# Sixteen Residues of Context: Nanobody Substitutions Against a Bacterial Methionine Aminopeptidase 2*Please discard the title above, which was a slip. The document starts here.*

# Nanobody substitutions against a Bacteroidota methionine aminopeptidase 2

The target is methionine aminopeptidase 2 from Bacteroidota, in a stretch that may be one domain of the protein.

Target sequence: MVDASKNILLSAISRIKGGIRINEIGHYIETEARKKGYLVIKNLGGHGLGKALHEEPFDLLNYKDPNDKRRFRKGTVVAIETFINTHSTLAIEQADGFTLLGNKGGFAVQHEHTLVVTDDKPIILTAVD

Starting nanobody: QVQLQESGGGLVQAGGSLRLSCAASGSISRMNLIGWYRQAPGKQRELLASILRDGDTYYADSVKDRFTISRDNAKNTVYLQINSLKPEDTAVYYCNSIKYYSSYDRESYWGQGTQVTVSS

Predicted starting complex, target first:
Amino acid sequence: MVDASKNILLSAISRIKGGIRINEIGHYIETEARKKGYLVIKNLGGHGLGKALHEEPFDLLNYKDPNDKRRFRKGTVVAIETFINTHSTLAIEQADGFTLLGNKGGFAVQHEHTLVVTDDKPIILTAVD
Amino acid sequence: QVQLQESGGGLVQAGGSLRLSCAASGSISRMNLIGWYRQAPGKQRELLASILRDGDTYYADSVKDRFTISRDNAKNTVYLQINSLKPEDTAVYYCNSIKYYSSYDRESYWGQGTQVTVSS
Repeated sequence: MVDASKNILLSAISRIKGGIRINEIGHYIETEARKKGYLVIKNLGGHGLGKALHEEPFDLLNYKDPNDKRRFRKGTVVAIETFINTHSTLAIEQADGFTLLGNKGGFAVQHEHTLVVTDDKPIILTAVD
Repeated sequence: QVQLQESGGGLVQAGGSLRLSCAASGSISRMNLIGWYRQAPGKQRELLASILRDGDTYYADSVKDRFTISRDNAKNTVYLQINSLKPEDTAVYYCNSIKYYSSYDRESYWGQGTQVTVSS
């Protein structure tokens, strides 16, 4: 599961360039997870970075929202995050206001990379040699 | 930047129905997941139903046959139809949305709640 999450993340990133629809990357992530027998958490996602730690674009989701018409823009910095789970598709806030649990339990793995969107291959800022 | 207001609660006889509304206001709403919760006195808050921005719905087993969640994107409103009400459904009903920034940074938006009281 850990390796699947890392491999799905890297493969999804390789498909990102300026003009690609955000929801097509989400679709790819969910499709690859399902091929490996996993689910994605649908109410969590990646986001943009800049002067603020978090800024537009928000909601870089792990599935295809048919109403999301946004595209990646060249020169933006984004965190792409994969949320892979064995049983759940929703993260539900608990009464303590801090804990998120899957709606049907199971095990979860999250991975992320920060990258710069280009006209071709993205520049991964969090890569380790 | 998301403000939520619940309405539609009240006193109803057992077997009756109510439609609860959750209106979002402020700037353009980004409602990834809207959930309806309830909290009875002395109990923990429980999730009843959720609706994703793509229209997919999820229900707690305790209510799946009696409650229906829906959304009207034009009105920026989410509804909870609650049917066949029982005295044990008496609670304050809340709607919620989470704006997710990262794994460790999120904002949770709650309405003020609407009281539902079911008499026998």

Every structure and every binding effect described here is computed; none has been measured in a laboratory.

1. The first candidate is S102A, in CDR3 of the binder. Ser102 hydrogen-bonds to the target's His54 and rests against it. Under S102A, binding to the target is predicted to be worse. Ala102 leaves His54 and has only a glancing contact with target Glu81, although binder Asn32 picks up a hydrogen bond to target Tyr63. The likely reason is that alanine has no hydroxyl with which to replace the lost bond. The starting design stays the best design so far.

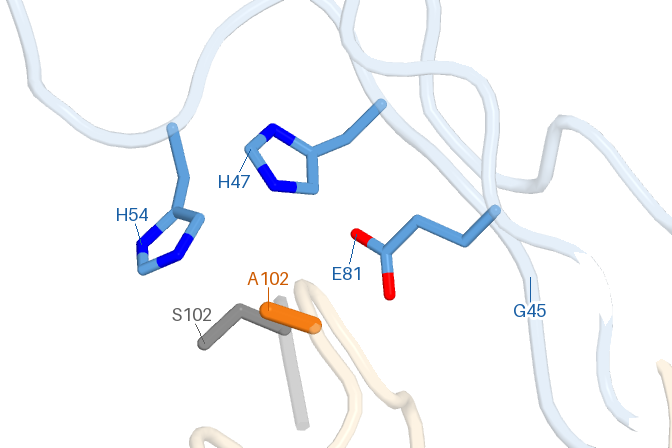
S102A, with the old side chain in gray, the new one in orange and target residues including His47, His54 and Glu81 in blue. Only one of the repeated predictions is pictured each time, with dashes for its possible hydrogen bonds; the text follows the consensus of the predictions, so the two can differ.

2. The next candidate, L33Q/Y101L, changes CDR1 and CDR3 together. Leu33 packs on the target's Asn43 and Leu90, while Tyr101 packs on target His54 and Phe58 and makes a backbone hydrogen bond to His47. After L33Q/Y101L, the binder is predicted to show parity in affinity with the running best. Gln33 gives up Leu90 but hydrogen-bonds to Asn43, and Leu101 keeps all of the tyrosine's contacts. One polar contact may simply offset one greasy one. The pair is not carried forward.

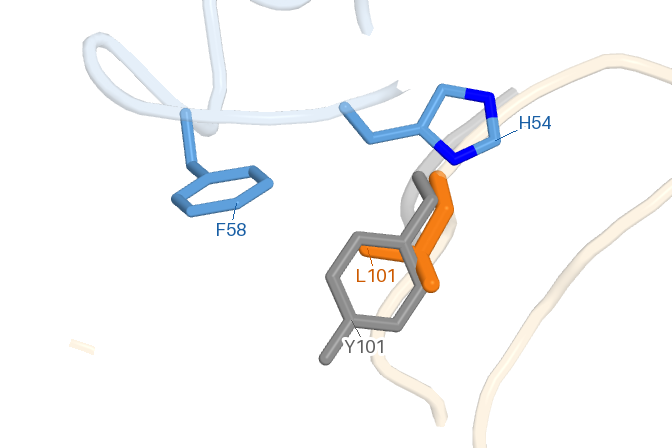
Y101L beside target residues His54 and Phe58.

3. L33W returns to the same CDR1 position, where Leu33 touches target Asn43 and Leu90. Variant L33W is predicted to behave as an improved binder, and it becomes the best design so far. Trp33 still packs on Asn43 but no longer on Leu90. Elsewhere, binder Tyr101 gains His47, while Asp54 loses Tyr63 and Lys99 loses Phe58. The contacts do not explain the gain; tryptophan's large aromatic surface is a possible contributor.

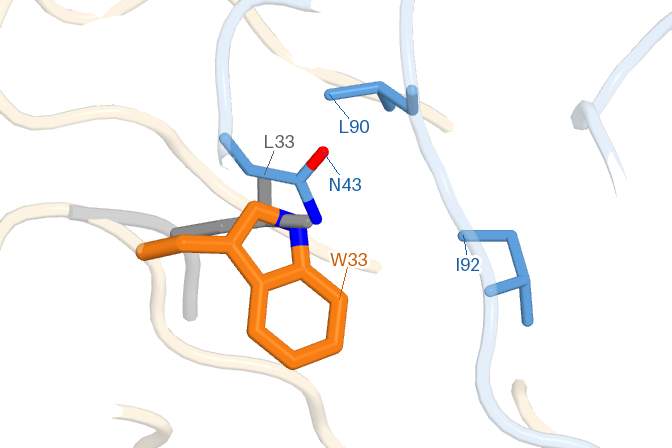
L33W beside target residues Asn43, Leu90 and Ile92.

4. Y101R puts a positive charge in CDR3. Tyr101 now packs on target His47, His54 and Phe58 and keeps its backbone hydrogen bond to His47. Under Y101R, binding to the target is predicted to be worse. Arg101 still lies on His54 and Phe58, but the contacts with His47 are gone. Arginine's charge finds no acidic partner among these contacts, which probably makes it a poor trade for tyrosine. The substitution is dropped.

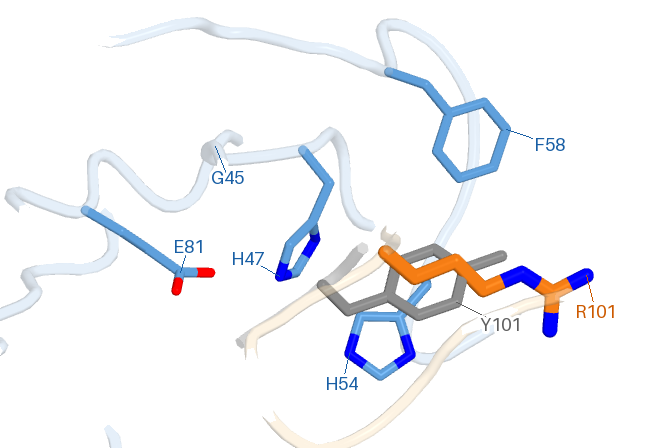
Y101R beside target residues His47, His54, Phe58 and Glu81.

5. L52F/Y101R repeats that arginine and adds a change in CDR2, where Leu52 packs on target Lys42, Asn43 and Leu90. After L52F/Y101R, the binder is predicted to show a large loss in affinity relative to the running best. The model does not settle on a reliable placement for either new side chain, so the contacts cannot say why, and the pair alone cannot show which change matters more. The best design is unchanged.

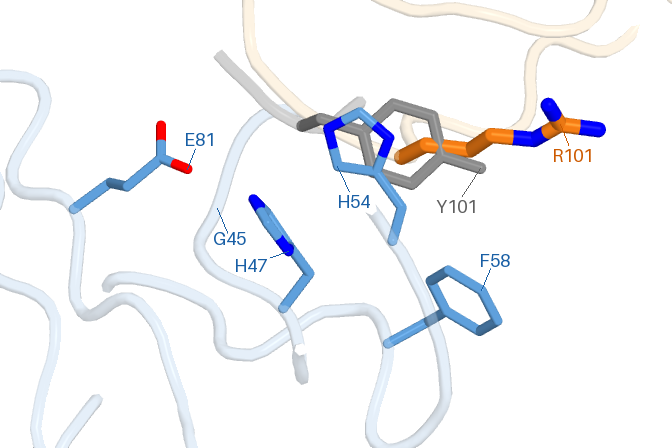
Y101R, from the L52F/Y101R candidate, beside target residues His47, His54, Phe58 and Glu81.

6. L52F is then tried alone, replacing the leucine that sits on Lys42, Asn43 and Leu90. Variant L52F is predicted to behave as a binder equivalent to the running best. Phe52 covers the same three target residues, but the binder shifts: Ser29 and Arg30 gain contacts with target Asp59, while Asn32, Trp33 and Arg53 each lose one. Both side chains are greasy, which may be why the exchange is tolerated here. It is not adopted.

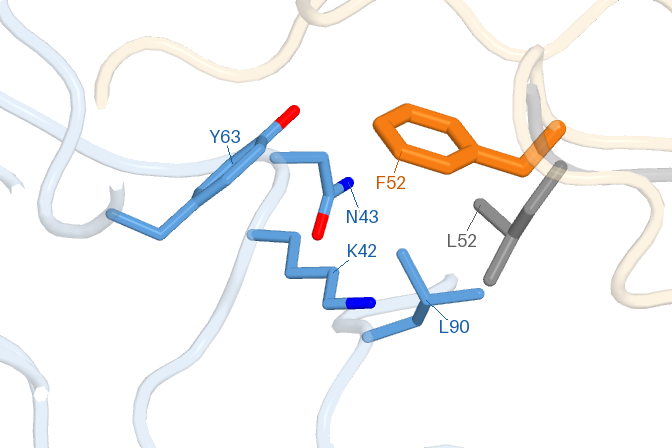
L52F beside target residues Lys42, Asn43, Tyr63 and Leu90, with the old binder laid onto the new pose.

7. K99R/S103Y alters two CDR3 residues that do little, Lys99 grazing target Phe58 and Ser103 grazing Gln110. Under K99R/S103Y, binding to the target is predicted to be better, and the pair is carried forward. Arg99 packs on Phe58 and forms a salt bridge with target Asp59; Tyr103 spreads over Leu44, Phe83, Leu100 and Gln110. Binder Tyr101 loses its backbone bond to His47. New charge pairing and aromatic contact may both help, but the two are not separated.

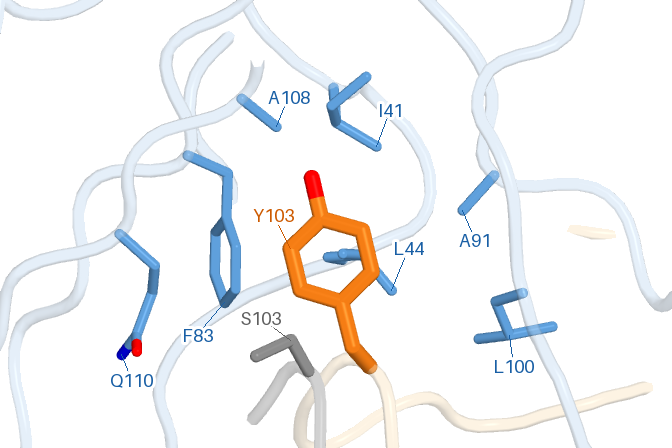
S103Y beside target residues including Leu44, Phe83, Leu100 and Gln110.

8. Y101R is tested again in this new background, where Tyr101 packs on target His47, His54 and Phe58. After Y101R, the binder is predicted to show a loss in affinity relative to the running best. This time Arg101 does make a backbone hydrogen bond to His47, and it still packs on His54 and Phe58. The missing bond therefore cannot be the whole story, and an unpaired charge remains the likelier problem. Tyr101 stays.

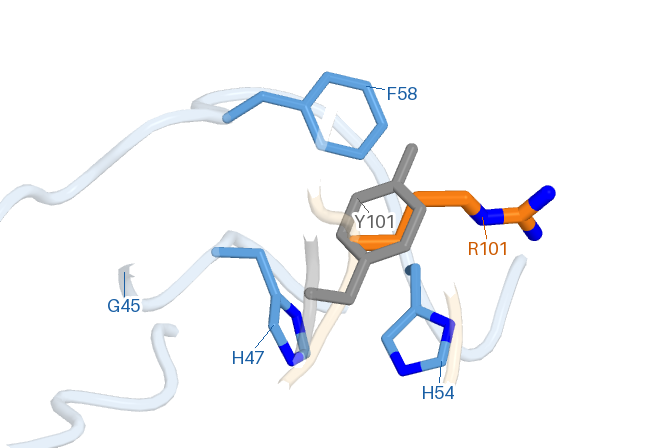
Y101R beside target residues Gly45, His47, His54 and Phe58.

9. Y58S/Y101R combines the arginine with a trimmed CDR2 residue; Tyr58 packs on target Leu90 and Asn103, and Tyr101 is placed as before. Variant Y58S/Y101R is predicted to behave as a compromised binder. Ser58 only grazes Leu90 and Asn103, and binder Arg30 loses a salt bridge with target Asp68. Serine probably offers too little surface to replace the ring, though Y101R alone already does harm. Neither change is kept.

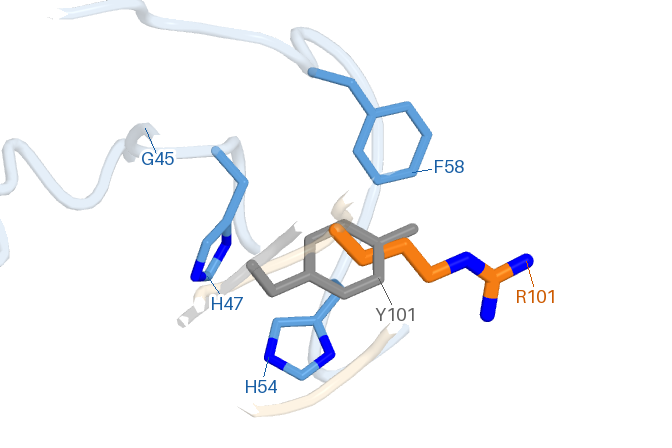
Y101R, from the Y58S/Y101R candidate, beside target residues Gly45, His47, His54 and Phe58.

10. L52F also gets a second hearing, with Leu52 now packing on target Lys42 and Leu90. Under L52F, binding to the target is predicted to be far worse. Phe52 actually touches more, adding Asn43 and Tyr63, but its neighbors suffer: Asn32 loses a hydrogen bond to the backbone of Lys42, Arg53 its packing on Asp65, and Asp54 its packing on Tyr63. The bulkier ring may crowd them out in this background. Leu52 stays.

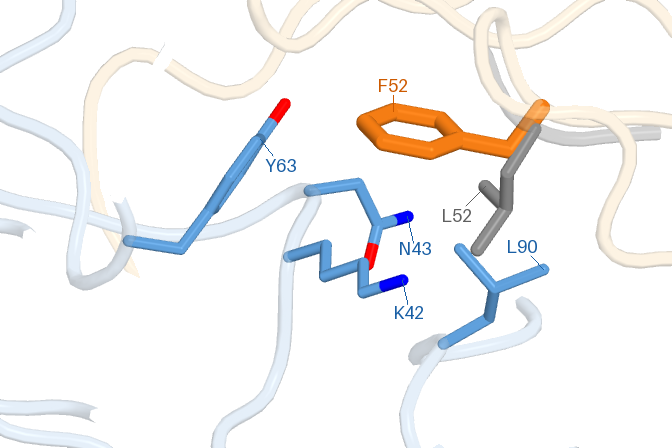
L52F beside target residues Lys42, Asn43, Tyr63 and Leu90, with the old binder laid onto the new pose.

11. S102K revisits CDR3, where Ser102 now has only slight contact with target Leu44, Phe83 and Leu100. After S102K, the binder is predicted to show a gain in affinity over the running best, and it becomes the best design so far. Lys102 packs on target Glu112 and forms a salt bridge with it. Binder Tyr100 also gains a hydrogen bond to Glu93, while Tyr103 gives up Leu44 and Phe83. Pairing opposite charges is the likely benefit.

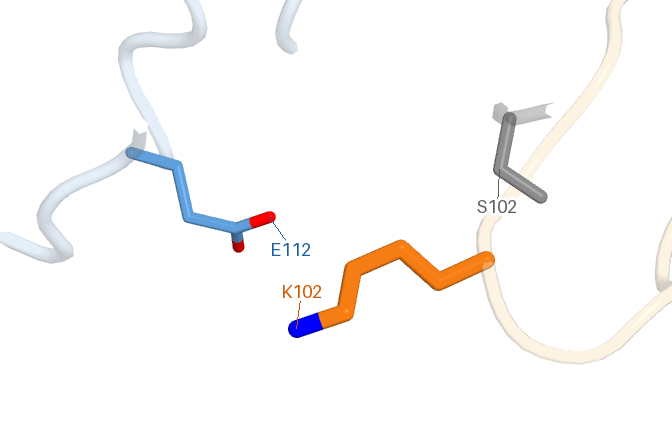
S102K beside target residue Glu112, with the old binder laid onto the new pose.

12. R53L/D56M removes two charges from CDR2. Arg53 forms a salt bridge with target Asp65 and a backbone hydrogen bond to Tyr63; Asp56 forms a salt bridge with Lys42. Variant R53L/D56M is predicted to behave as a badly compromised binder. Leu53 and Met56 make only slight contact with the target, and both salt bridges vanish. Uncharged side chains cannot replace them, though the pair does not show which loss costs more. The best design is unchanged.

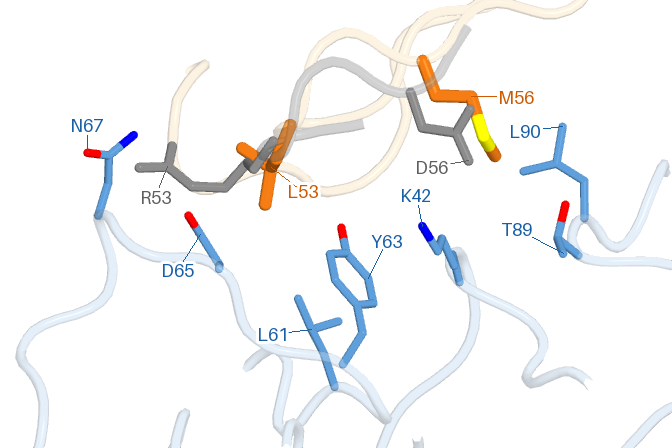
R53L/D56M beside target residues including Lys42, Tyr63, Asp65 and Thr89.

13. D56G tests one of those positions alone, removing the aspartate that pairs with target Lys42. Under D56G, binding to the target is predicted to be worse. Gly56 has no steady contact with the target, and binder Leu52 loses its packing on Tyr63. The loss of a negative charge facing a lysine is the probable cause. Asp56 stays.

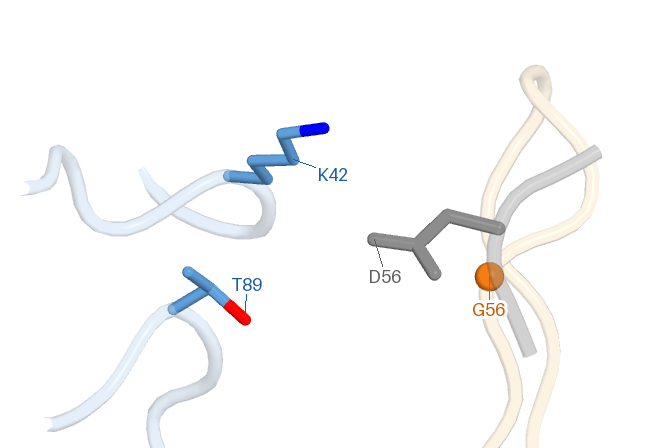
D56G beside target residues Lys42 and Thr89.

14. R53Y tests the other position, where Arg53 holds target Asp65 by a salt bridge and Tyr63 by a backbone hydrogen bond. After R53Y, the binder is predicted to show a large loss in affinity relative to the running best. Tyr53 still packs on Asp65 and adds Asn67, but both of those bonds are gone. Tyrosine has no positive charge to offer the aspartate, which probably outweighs its larger ring. Arg53 stays.

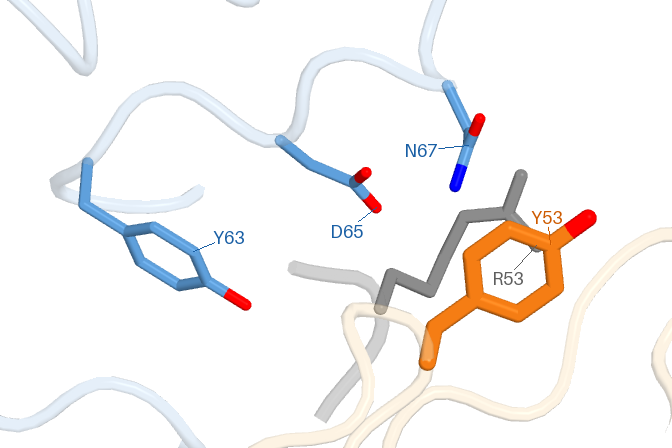
R53Y beside target residues Tyr63, Asp65 and Asn67.

15. N32T changes CDR1, where Asn32 hydrogen-bonds to target Tyr63 and to the backbone of Lys42 while packing on Leu61 and Tyr63. Variant N32T is predicted to behave as a badly compromised binder. Thr32 packs on Asn43 and hydrogen-bonds to Asp59 instead, losing all the earlier contacts. Threonine is also polar, but its shorter side chain may not be able to serve both former partners. Asn32 stays.

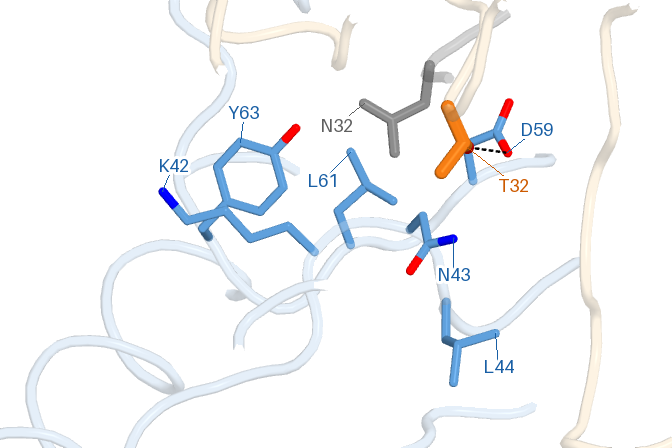
N32T beside target residues including Lys42, Asn43, Asp59, Leu61 and Tyr63.

16. L52S puts a small polar residue at CDR2 position 52, where Leu52 packs on target Lys42, Asn43, Tyr63 and Leu90. Under L52S, binding to the target is predicted to be far worse. Ser52 barely reaches Leu90, and the binder shifts, with Asn32 losing Tyr63 and Arg99 losing its packing on Asp59. Serine is probably too small and too polar to fill the leucine's place. The substitution is not kept.

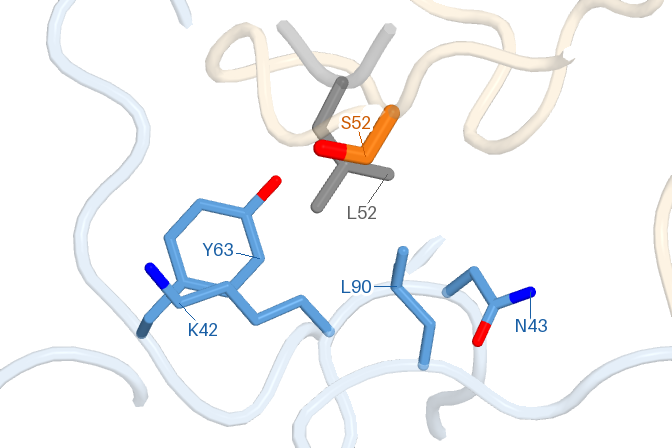
L52S beside target residues Lys42, Asn43, Tyr63 and Leu90.

The best design overall is therefore the one reached with S102K. It carries L33W, K99R, S102K and S103Y, and is predicted to bind far better than the starting nanobody.

Final nanobody: QVQLQESGGGLVQAGGSLRLSCAASGSISRMNWIGWYRQAPGKQRELLASILRDGDTYYADSVKDRFTISRDNAKNTVYLQINSLKPEDTAVYYCNSIRYYKYYDRESYWGQGTQVTVSS

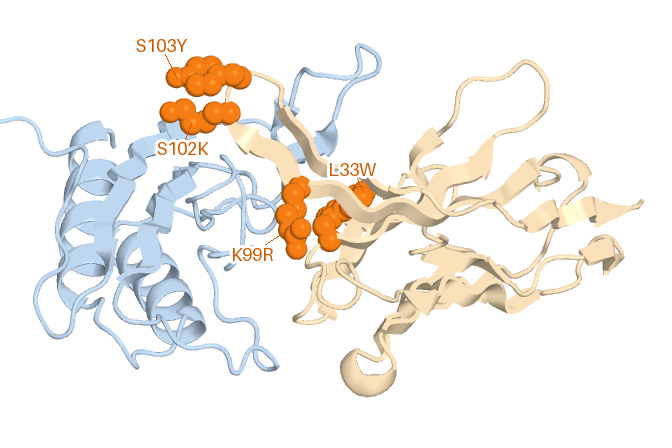
The whole final complex, with the target in pale blue, the binder in pale orange and the side chains that differ from the start as orange spheres.

What does this target want from a binder? The predictions favor charges that answer its own. In CDR2, position 53 wants arginine for target Asp65, since neither leucine nor tyrosine serves, and position 56 wants aspartate for Lys42. In CDR3, lysine at 102 suits Glu112, and arginine at 99 looks useful near Asp59, though it was only tried together with S103Y, so the credit is shared with that tyrosine.

Between these charges, the target favors well-fitted bulk. Position 52 wants leucine: serine is too little, and phenylalanine is tolerated in one background but costly in another. Tryptophan is favored at 33, for reasons the contacts leave open. Position 32 wants asparagine, which bonds to Tyr63 and the Lys42 backbone. Position 101, beside His47, His54 and Phe58, wants an uncharged side chain; tyrosine serves well, leucine may do, and arginine is predicted to hurt every time. Tyrosine at 58 is probably worth keeping, although its loss was never tested alone. Above all, avoid removing a paired charge, or adding one that has no partner.